A methionine on one strand of the target, a UPAR/Ly6 domain-containing protein from Unidentata, is touched by both CDR2 and CDR3 of the starting nanobody.

Target sequence: MQTVLGSFLFFVLLRTGTSLECEVCDSMGTNCTGPMKTCEAGQDTCAIILTENSLAGESIQTVMKQCDYSSVCSSPTTYMNMGQGRHVRTSITCCVGDACKTTSPQIPPAMTPNSKRCPACYSFSVSGCDTVTTECAGEENYCLDMVQKITYGKFVLTVNMKGCATENVCETNEGEAVSGGIHTNIMKVSCTPALLAA

Starting nanobody: QVKLQESGGGLVQPGGSLRLSCASSVPISSLTYMGWYRQAPGKQRELVAGILYIGGKYYADSVKGRFTISRDDAKNTVFLQMNSLTTEDTAVYYCNAGLYRGGKEYDYWGQGTQVTVSS

Structure prediction before any mutation:
């Protein structure tokens, strides 16, 4: 049975290679193994992408390894806050060659409130979601409105996500992504600057 | 290996209720998916209800509004609350768990528990 969750939210960053080879895998947990793949022209680093998400309550970690562009290494974290304790935090750790065997990626820490607020929700309703106001933290300077369609066996899910986000989440492209046979269609990514509480 | 153990099956009259439990030998928060399949005599096994680790749920059309899947991470257990049962719900119910790890998909199955709806 295929899982969409290993490709959840972040596979839309996949992209192209050179003669560099990187391990490619994804998994529940904090480590995975997979085949070495030749990167496409322009891809000059391997990336280990570690995600912690508490969208359903308990914190769960997933990991992805892929070829990437070294430009992502200078902005290595993303944060999303969907309200009511629902967070997604992602770190990107870049490495090449044998250094990838000893790299120890870490989940980004919780950040302190930054006085901004956004409407927030996390819902599987096709009609959208009722929002509550959530307080933003750190570099969460945008209010995100994202809709995804996830297909997994008999599951056909529309996932509505609104809340605080860092700018790099807002740069996510709409469209389909398939990794390991997992099908995700990002149907909407819309961001507005988060407003200061009056 | 993930081991799954169902309980809560039995004989019940039409209109009655049962609650199935499926205990996992590993934390269910480490699993990608848990769900319930059923197989009536002479029929193919069908997915009845499922829950993904991100909270999304599936219900077959024949059980929507009557069955509720839920999970208790502290007990490593998934439940199926079955209300307003009819004779068409008579089947062996199997707990199923999925795990996506290392680019591979793993499925685990319990041995099944019989549910019989009969007057």
């Amino acid at each position: 049975m295929q899982t969409v969750l290993g490709s959840f939210l972040f596979f839309v960053l996949l992209r192209t290679g050179t003669s560099l080879e990187c391990e490619v895998c994804d998994s529940m947990g904090t480590n995975c193994t997979g085949p070495m793949k030749t990167c496409e022209a322009g891809q000059d680093t391997c990336a280990i992408i570690l995600t912690e998400n508490s969208l359903a309550g308990e914190s769960i970690q997933t990991v992805m390894k892929q070829c990437d562009y070294s430009s992502v290494c200078s902005s290595p974290t993303t944060y999303m806050n969907m309200g009511q304790g629902r967070h997604v935090r992602t770190s990107i750790t870049c490495c090449v060659g044998d250094a990838c065997k000893t790299t120890s990626p870490q989940i980004p820490p919780a950040m302190t409130p930054n006085s901004k607020r956004c409407p927030a929700c996390y819902s599987f309703s096709v009609s959208g979601c009722d929002t509550v106001t959530t307080e933003c933290a750190g570099e969460e300077n945008y209010c995100l409105d994202m809709v995804q369609k996830i297909t997994y066996g008999k599951f056909v899910l529309t996932v509505n996500m609104k809340g605080c986000a860092t700018e790099n989440v807002c740069e996510t492209n709409e469209g389909e992504a398939v990794s390991g046979g997992i099908h995700t269609n990002i149907m909407k990514v819309s961001c507005t600057p988060a407003l200061l509480a009056a | 290996q993930v081991k799954l153990q169902e309980s809560g099956g039995g004989l019940v009259q039409p209109g009655g209720s049962l609650r199935l439990s499926c205990a996992s030998s590993v934390p269910i928060s480490s699993l990608t998916y848990m769900g319930w399949y059923r197989q009536a005599p002479g029929k193919q096994r069908e997915l009845v209800a499922g829950i993904l680790y991100i909270g999304g749920k599936y219900y077959a059309d024949s059980v929507k509004g009557r069955f509720t899947i839920s999970r208790d991470d502290a007990k490593n257990t998934v439940f199926l609350q079955m209300n307003s049962l009819t004779t068409e719900d008579t089947a062996v119910y199997y707990c199923n768990a999925g795990l996506y790890r290392g680019g591979k998909e793993y499925d685990y199955w319990g041995q099944g528990t019989q549910v019989t709806v009969s007057s």

Each chain is numbered sequentially, without an antibody numbering scheme. All structures and effects on binding described here come from computation, not from measurement.

That methionine is M28. The binder's CDR3 forms backbone hydrogen bonds with it and with nearby D26, while CDR1 and CDR2 rest on target I60, F124, Y152, K154 and F155. Each mutant is built on and compared with the reference, the best design up to that point. All changes are in the binder.

The mutant Y33T+Y58R leaves predicted affinity about the same and is not kept. In CDR1, the smaller T33 still lies against target Y152 and F155. In CDR2, R58 retains the tyrosine's contacts with target K154 and F155 and adds a hydrogen bond to the K154 backbone. Neither position appears to require an aromatic ring.

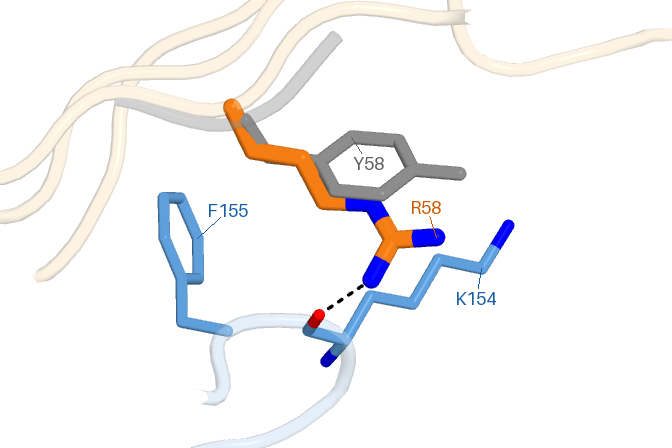
Y58R beside target K154 and F155, with the old side chain gray, the new one orange and target residues blue, as in all close-ups. These views use one predicted model apiece and draw its polar contacts as dashes; a bond that most other predictions lack is treated as absent in the text.

G56N+G102L is predicted to impair binding severely, and no reliable pose emerges. G56 in CDR2 only grazes target F124, F155 and L157, whereas G102 in CDR3 pairs with the backbone of target D26. Either new side chain may crowd a close approach, but their effects cannot be separated.

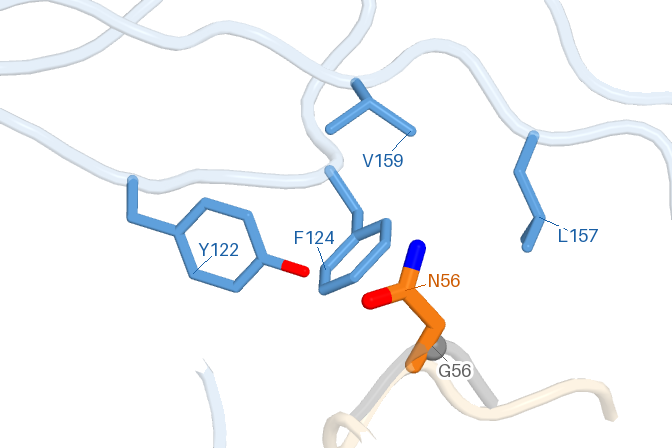
G56N, laid onto the reference pose, near target Y122, F124, L157 and V159.

For I28V+Y100R, predicted affinity is higher. Binder position 28, in CDR1, has no lasting target contact before or after. In CDR3, R100 replaces the tyrosine's hydrogen bond to target D26 with a salt bridge, reaches target G180 and preserves the backbone pairing with M28. A positive charge beside the aspartate is the likelier source of the gain, and both changes enter the reference.

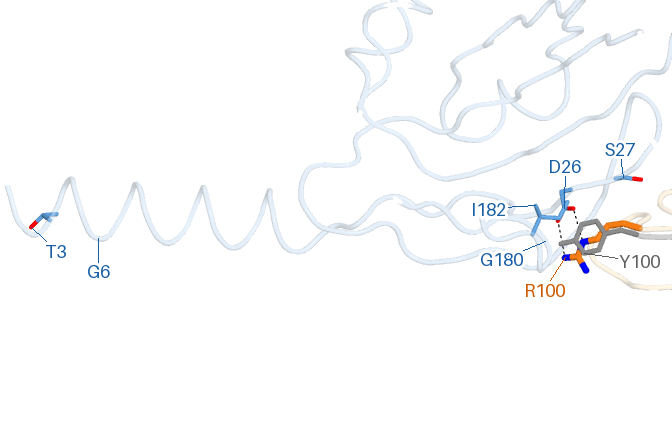
Y100R with target D26, S27, G180 and I182.

G55P+G102S brings a large predicted loss, with no dependable placement of the binder. G55 in CDR2 only brushes target A56 and F124, and G102 forms backbone hydrogen bonds with target D26 and S27. Proline may forbid a turn that glycine allows, although the serine could also contribute.

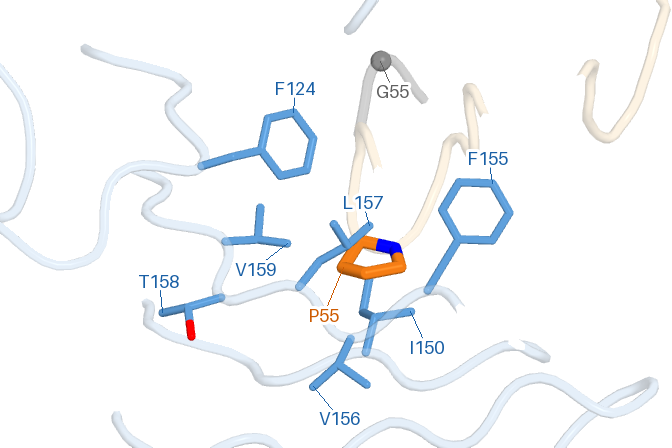
G55P, laid onto the reference pose, near target F124, I150, F155 and L157.

With G55F+G102L, predicted affinity is far lower and the pose shifts. F55 lies against target F124, I150 and I182, and its backbone bonds to Y122, a contact that binder I54 loses. L102 gives up the hydrogen bonds to target D26 and S27, and binder L47 and Y58 leave K154. The new hydrophobic contacts apparently cannot offset the disrupted ones.

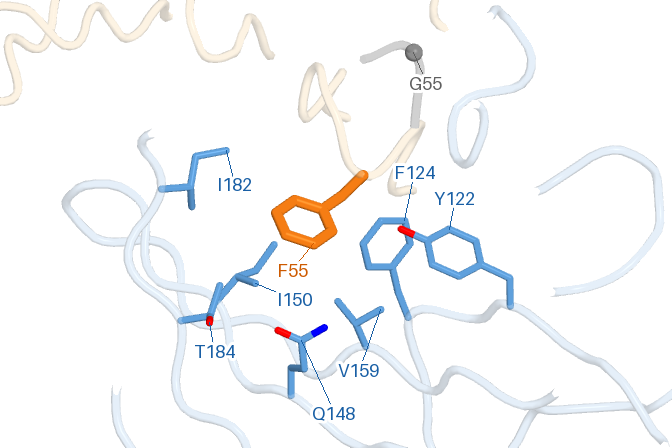
G55F with target Y122, F124, I150 and I182, the old binder laid onto the new pose.

Y33N+G55K is predicted to impair binding greatly, and the binder adopts a different pose. N33 touches target Y152 but no longer F155. K55 hydrogen bonds to target Q148, contacts I150 and bonds to Y122 through its backbone. Every replacement of G55 accompanies a large predicted loss, which suggests a need for glycine, though none is tested alone.

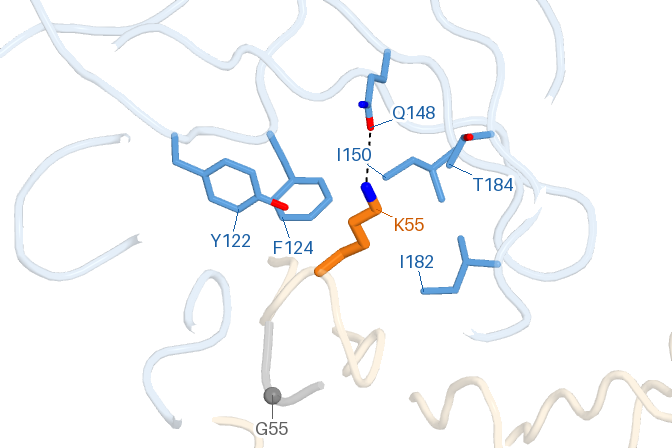
G55K with target Y122, Q148 and I150, the old binder laid onto the new pose.

R101H+G103R has no appreciable effect on predicted binding and is set aside. In CDR3, H101 hydrogen bonds to target S27, which the arginine only skims. R103 rests on target V24 and C25 but lacks the glycine's backbone bond to D26, while binder E105 gains contact with target Y152. These gains and the lost bond may cancel.

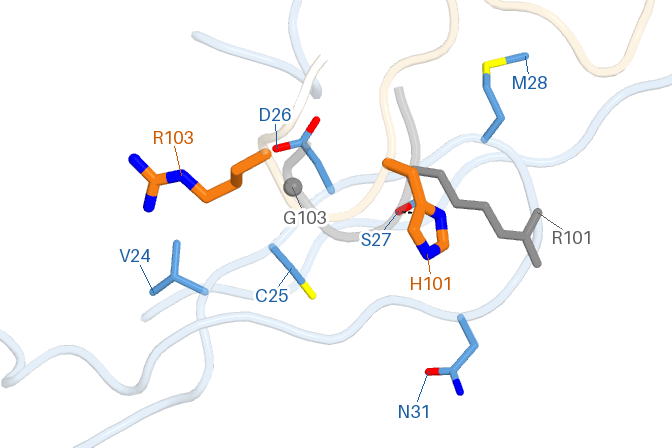
R101H and G103R along target V24, C25, D26 and S27.

Under S29K+R101N, predicted affinity is essentially unchanged, so the reference stands. In CDR1, K29 turns the serine's simple contact with target E58 into a salt bridge and also reaches I60. N101 hydrogen bonds to target S27, and binder E105 again meets Y152. The contacts do not explain why these additions bring no benefit.

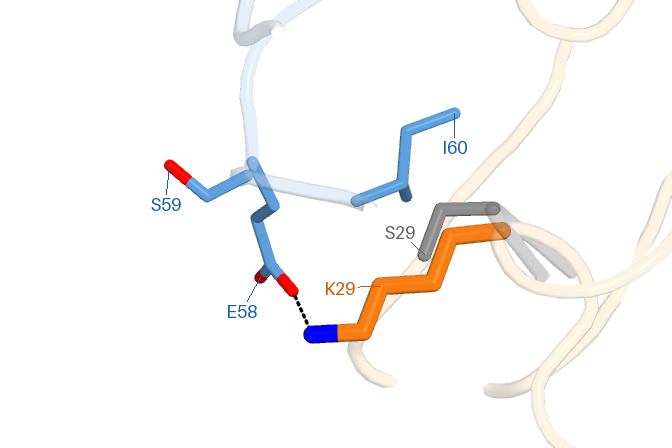
S29K beside target E58, S59 and I60.

The CDR2 mutant I54P+K57E shows a large predicted loss and cannot be placed with confidence. In the reference, I54 lies against target F124 and its backbone hydrogen bonds to Y122, while K57 hardly reaches target F155 and L157. Proline has no amide hydrogen and constrains the loop, so it may disrupt this anchor, but an effect of the charge reversal is not excluded.

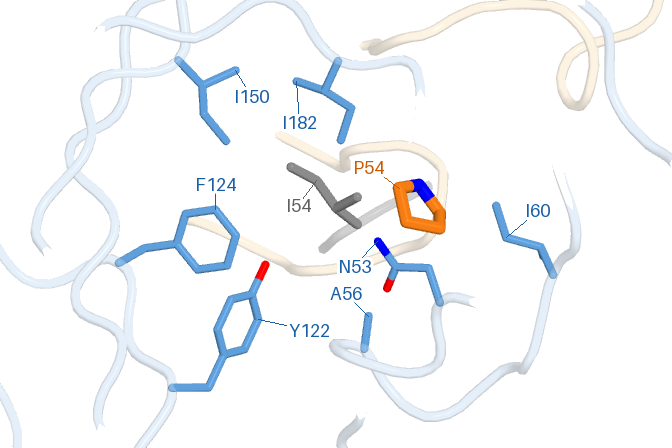
I54P among target N53, A56, I60, Y122 and F124.

Y53F+G102D is predicted to improve binding and becomes the reference. Without the hydroxyl, F53 in CDR2 stays on target M28 and I60 and also meets T62, a largely nonpolar setting. D102 preserves the backbone bonds to target D26 and S27 and adds hydrogen bonds to the side chain and backbone of target T33. Binder E105 also gains Y152. Either change may be responsible, but position 102 evidently can hold a side chain, perhaps because this short acid finds polar partners.

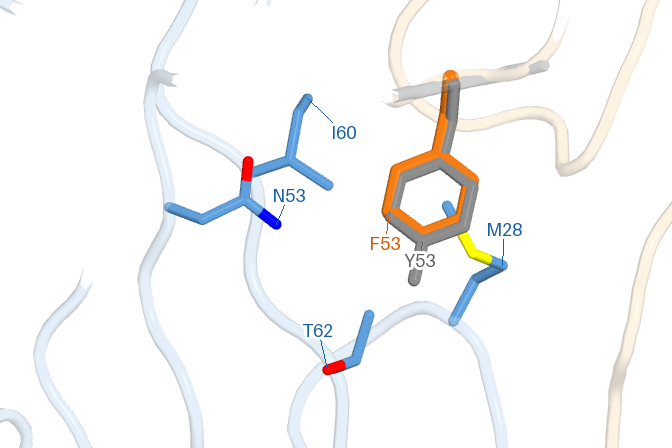
Y53F against target M28, N53, I60 and T62.

For R100S+D102Q, predicted affinity is much lower. S100 hydrogen bonds to target Y152 but loses the D26 salt bridge, the M28 backbone pairing and the G180 contact. The longer, neutral Q102 only skirts target D26, S27, C32 and T33. Binder F53 also leaves T62, and E105 leaves Y152. Dismantling the polar network of CDR3 probably accounts for the loss.

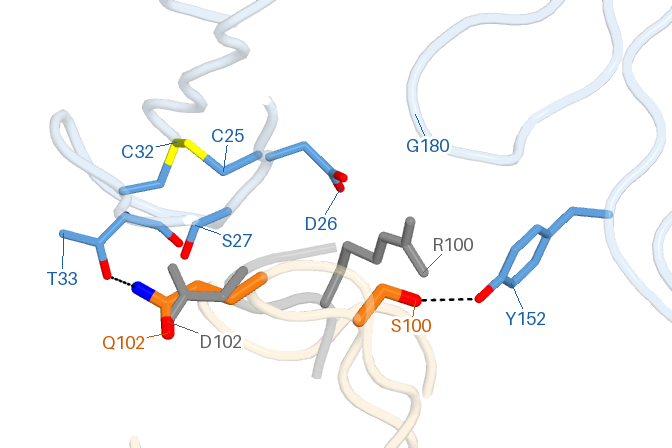
R100S and D102Q with target D26, S27, T33, Y152 and G180.

G50S+Y58F is neutral for predicted binding and is not carried forward. In CDR2, S50 sits against target F155, which the glycine scarcely reaches. F58 keeps F155 but loses K154, and binder F53 loses target T62. The contact gained may balance those given up.

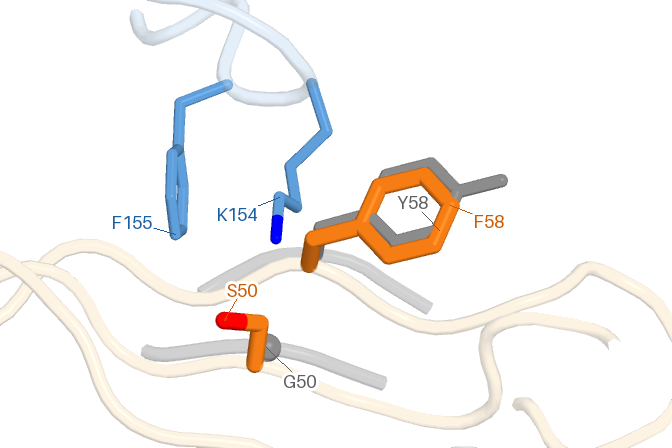
G50S and Y58F beside target K154 and F155.

F53Y+I54D produces a large predicted loss. Y53 keeps target M28, I60 and T62 and adds I182. D54 loses both the backbone bond to target Y122 and the contact with F124, and binder Y58 leaves K154. Since earlier references accommodate Y53, the likelier cause is a charge placed in the hydrophobic space that isoleucine fills.

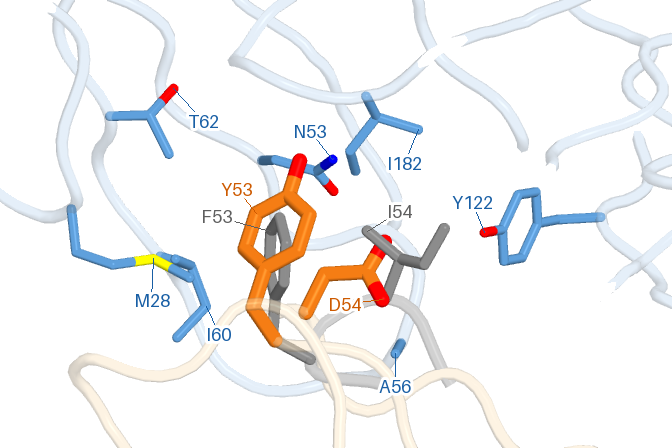
F53Y and I54D with target M28, I60, T62 and Y122.

L99P+E105F is predicted to impair binding heavily, leaving no credible pose. In the reference CDR3, L99 rests on target M28 and E105 hydrogen bonds to target Y152. Proline may distort the backbone next to R100, and phenylalanine cannot supply the glutamate's hydrogen bond. Either could underlie the loss.

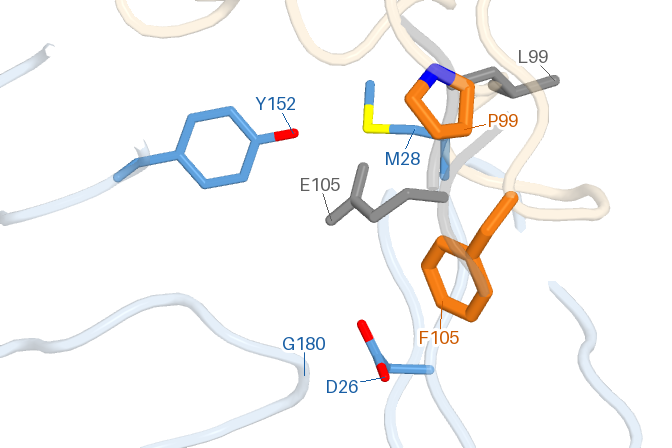
L99P and E105F, laid onto the reference pose, near target D26, M28, Y152 and G180.

Y33V+G103S gives a predicted gain, and both changes are kept. The compact, nonpolar V33 contacts target Y152 and F155, whereas the tyrosine in this reference reaches only Y152. S103 retains the backbone pairing with target D26 and adds hydrogen bonds to that residue's backbone and side chain. The similarly shaped T33 appears in a neutral mutant, so the serine may matter more, but neither change is isolated.

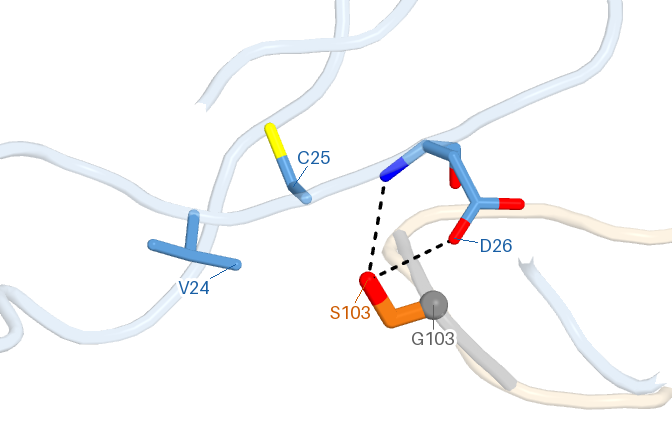
G103S beside target V24, C25 and D26.

The best design overall is therefore I28V+Y33V+Y53F+Y100R+G102D+G103S. Its predicted affinity is far higher than that of the starting nanobody, and its interface is modelled with confidence.

Final sequence: QVKLQESGGGLVQPGGSLRLSCASSVPVSSLTVMGWYRQAPGKQRELVAGILFIGGKYYADSVKGRFTISRDDAKNTVFLQMNSLTTEDTAVYYCNAGLRRDSKEYDYWGQGTQVTVSS

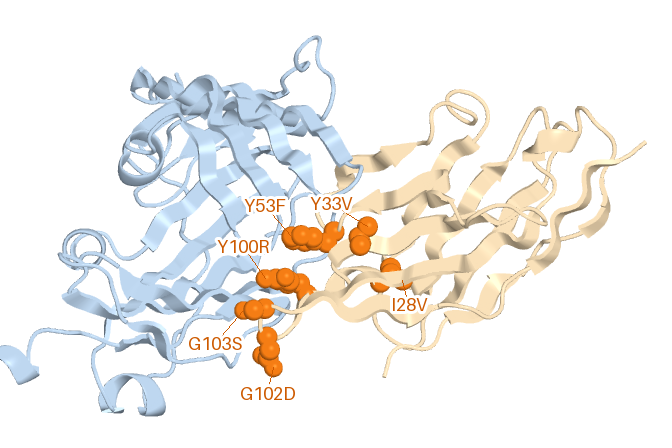
The whole final complex, with the target pale blue, the binder pale orange and side chains that differ from the start as orange spheres.

Against this target, the predictions favor a CDR3 that pairs with the backbone from D26 to M28 and reinforces that pairing with polar side chains. On the binder, this means arginine at 100 and a small hydroxyl at 103 for target D26, and a short acid at 102 for target T33. Nonpolar residues suit the rest of the core: binder L99 and F53 on target M28, I54 near Y122 and F124, and V33 and L52 on Y152 and F155. Binder positions 29, 50, 58 and 101 appear tolerant, with little to gain from the replacements tried.

The predictions disfavor replacing binder G55, putting proline at 54 or 99, placing a charge at 54, and using leucine or glutamine at 102, although each of these is seen only alongside another change. Added contacts are predicted to help most when the backbone hydrogen bonds to target D26, M28 and Y122 remain intact.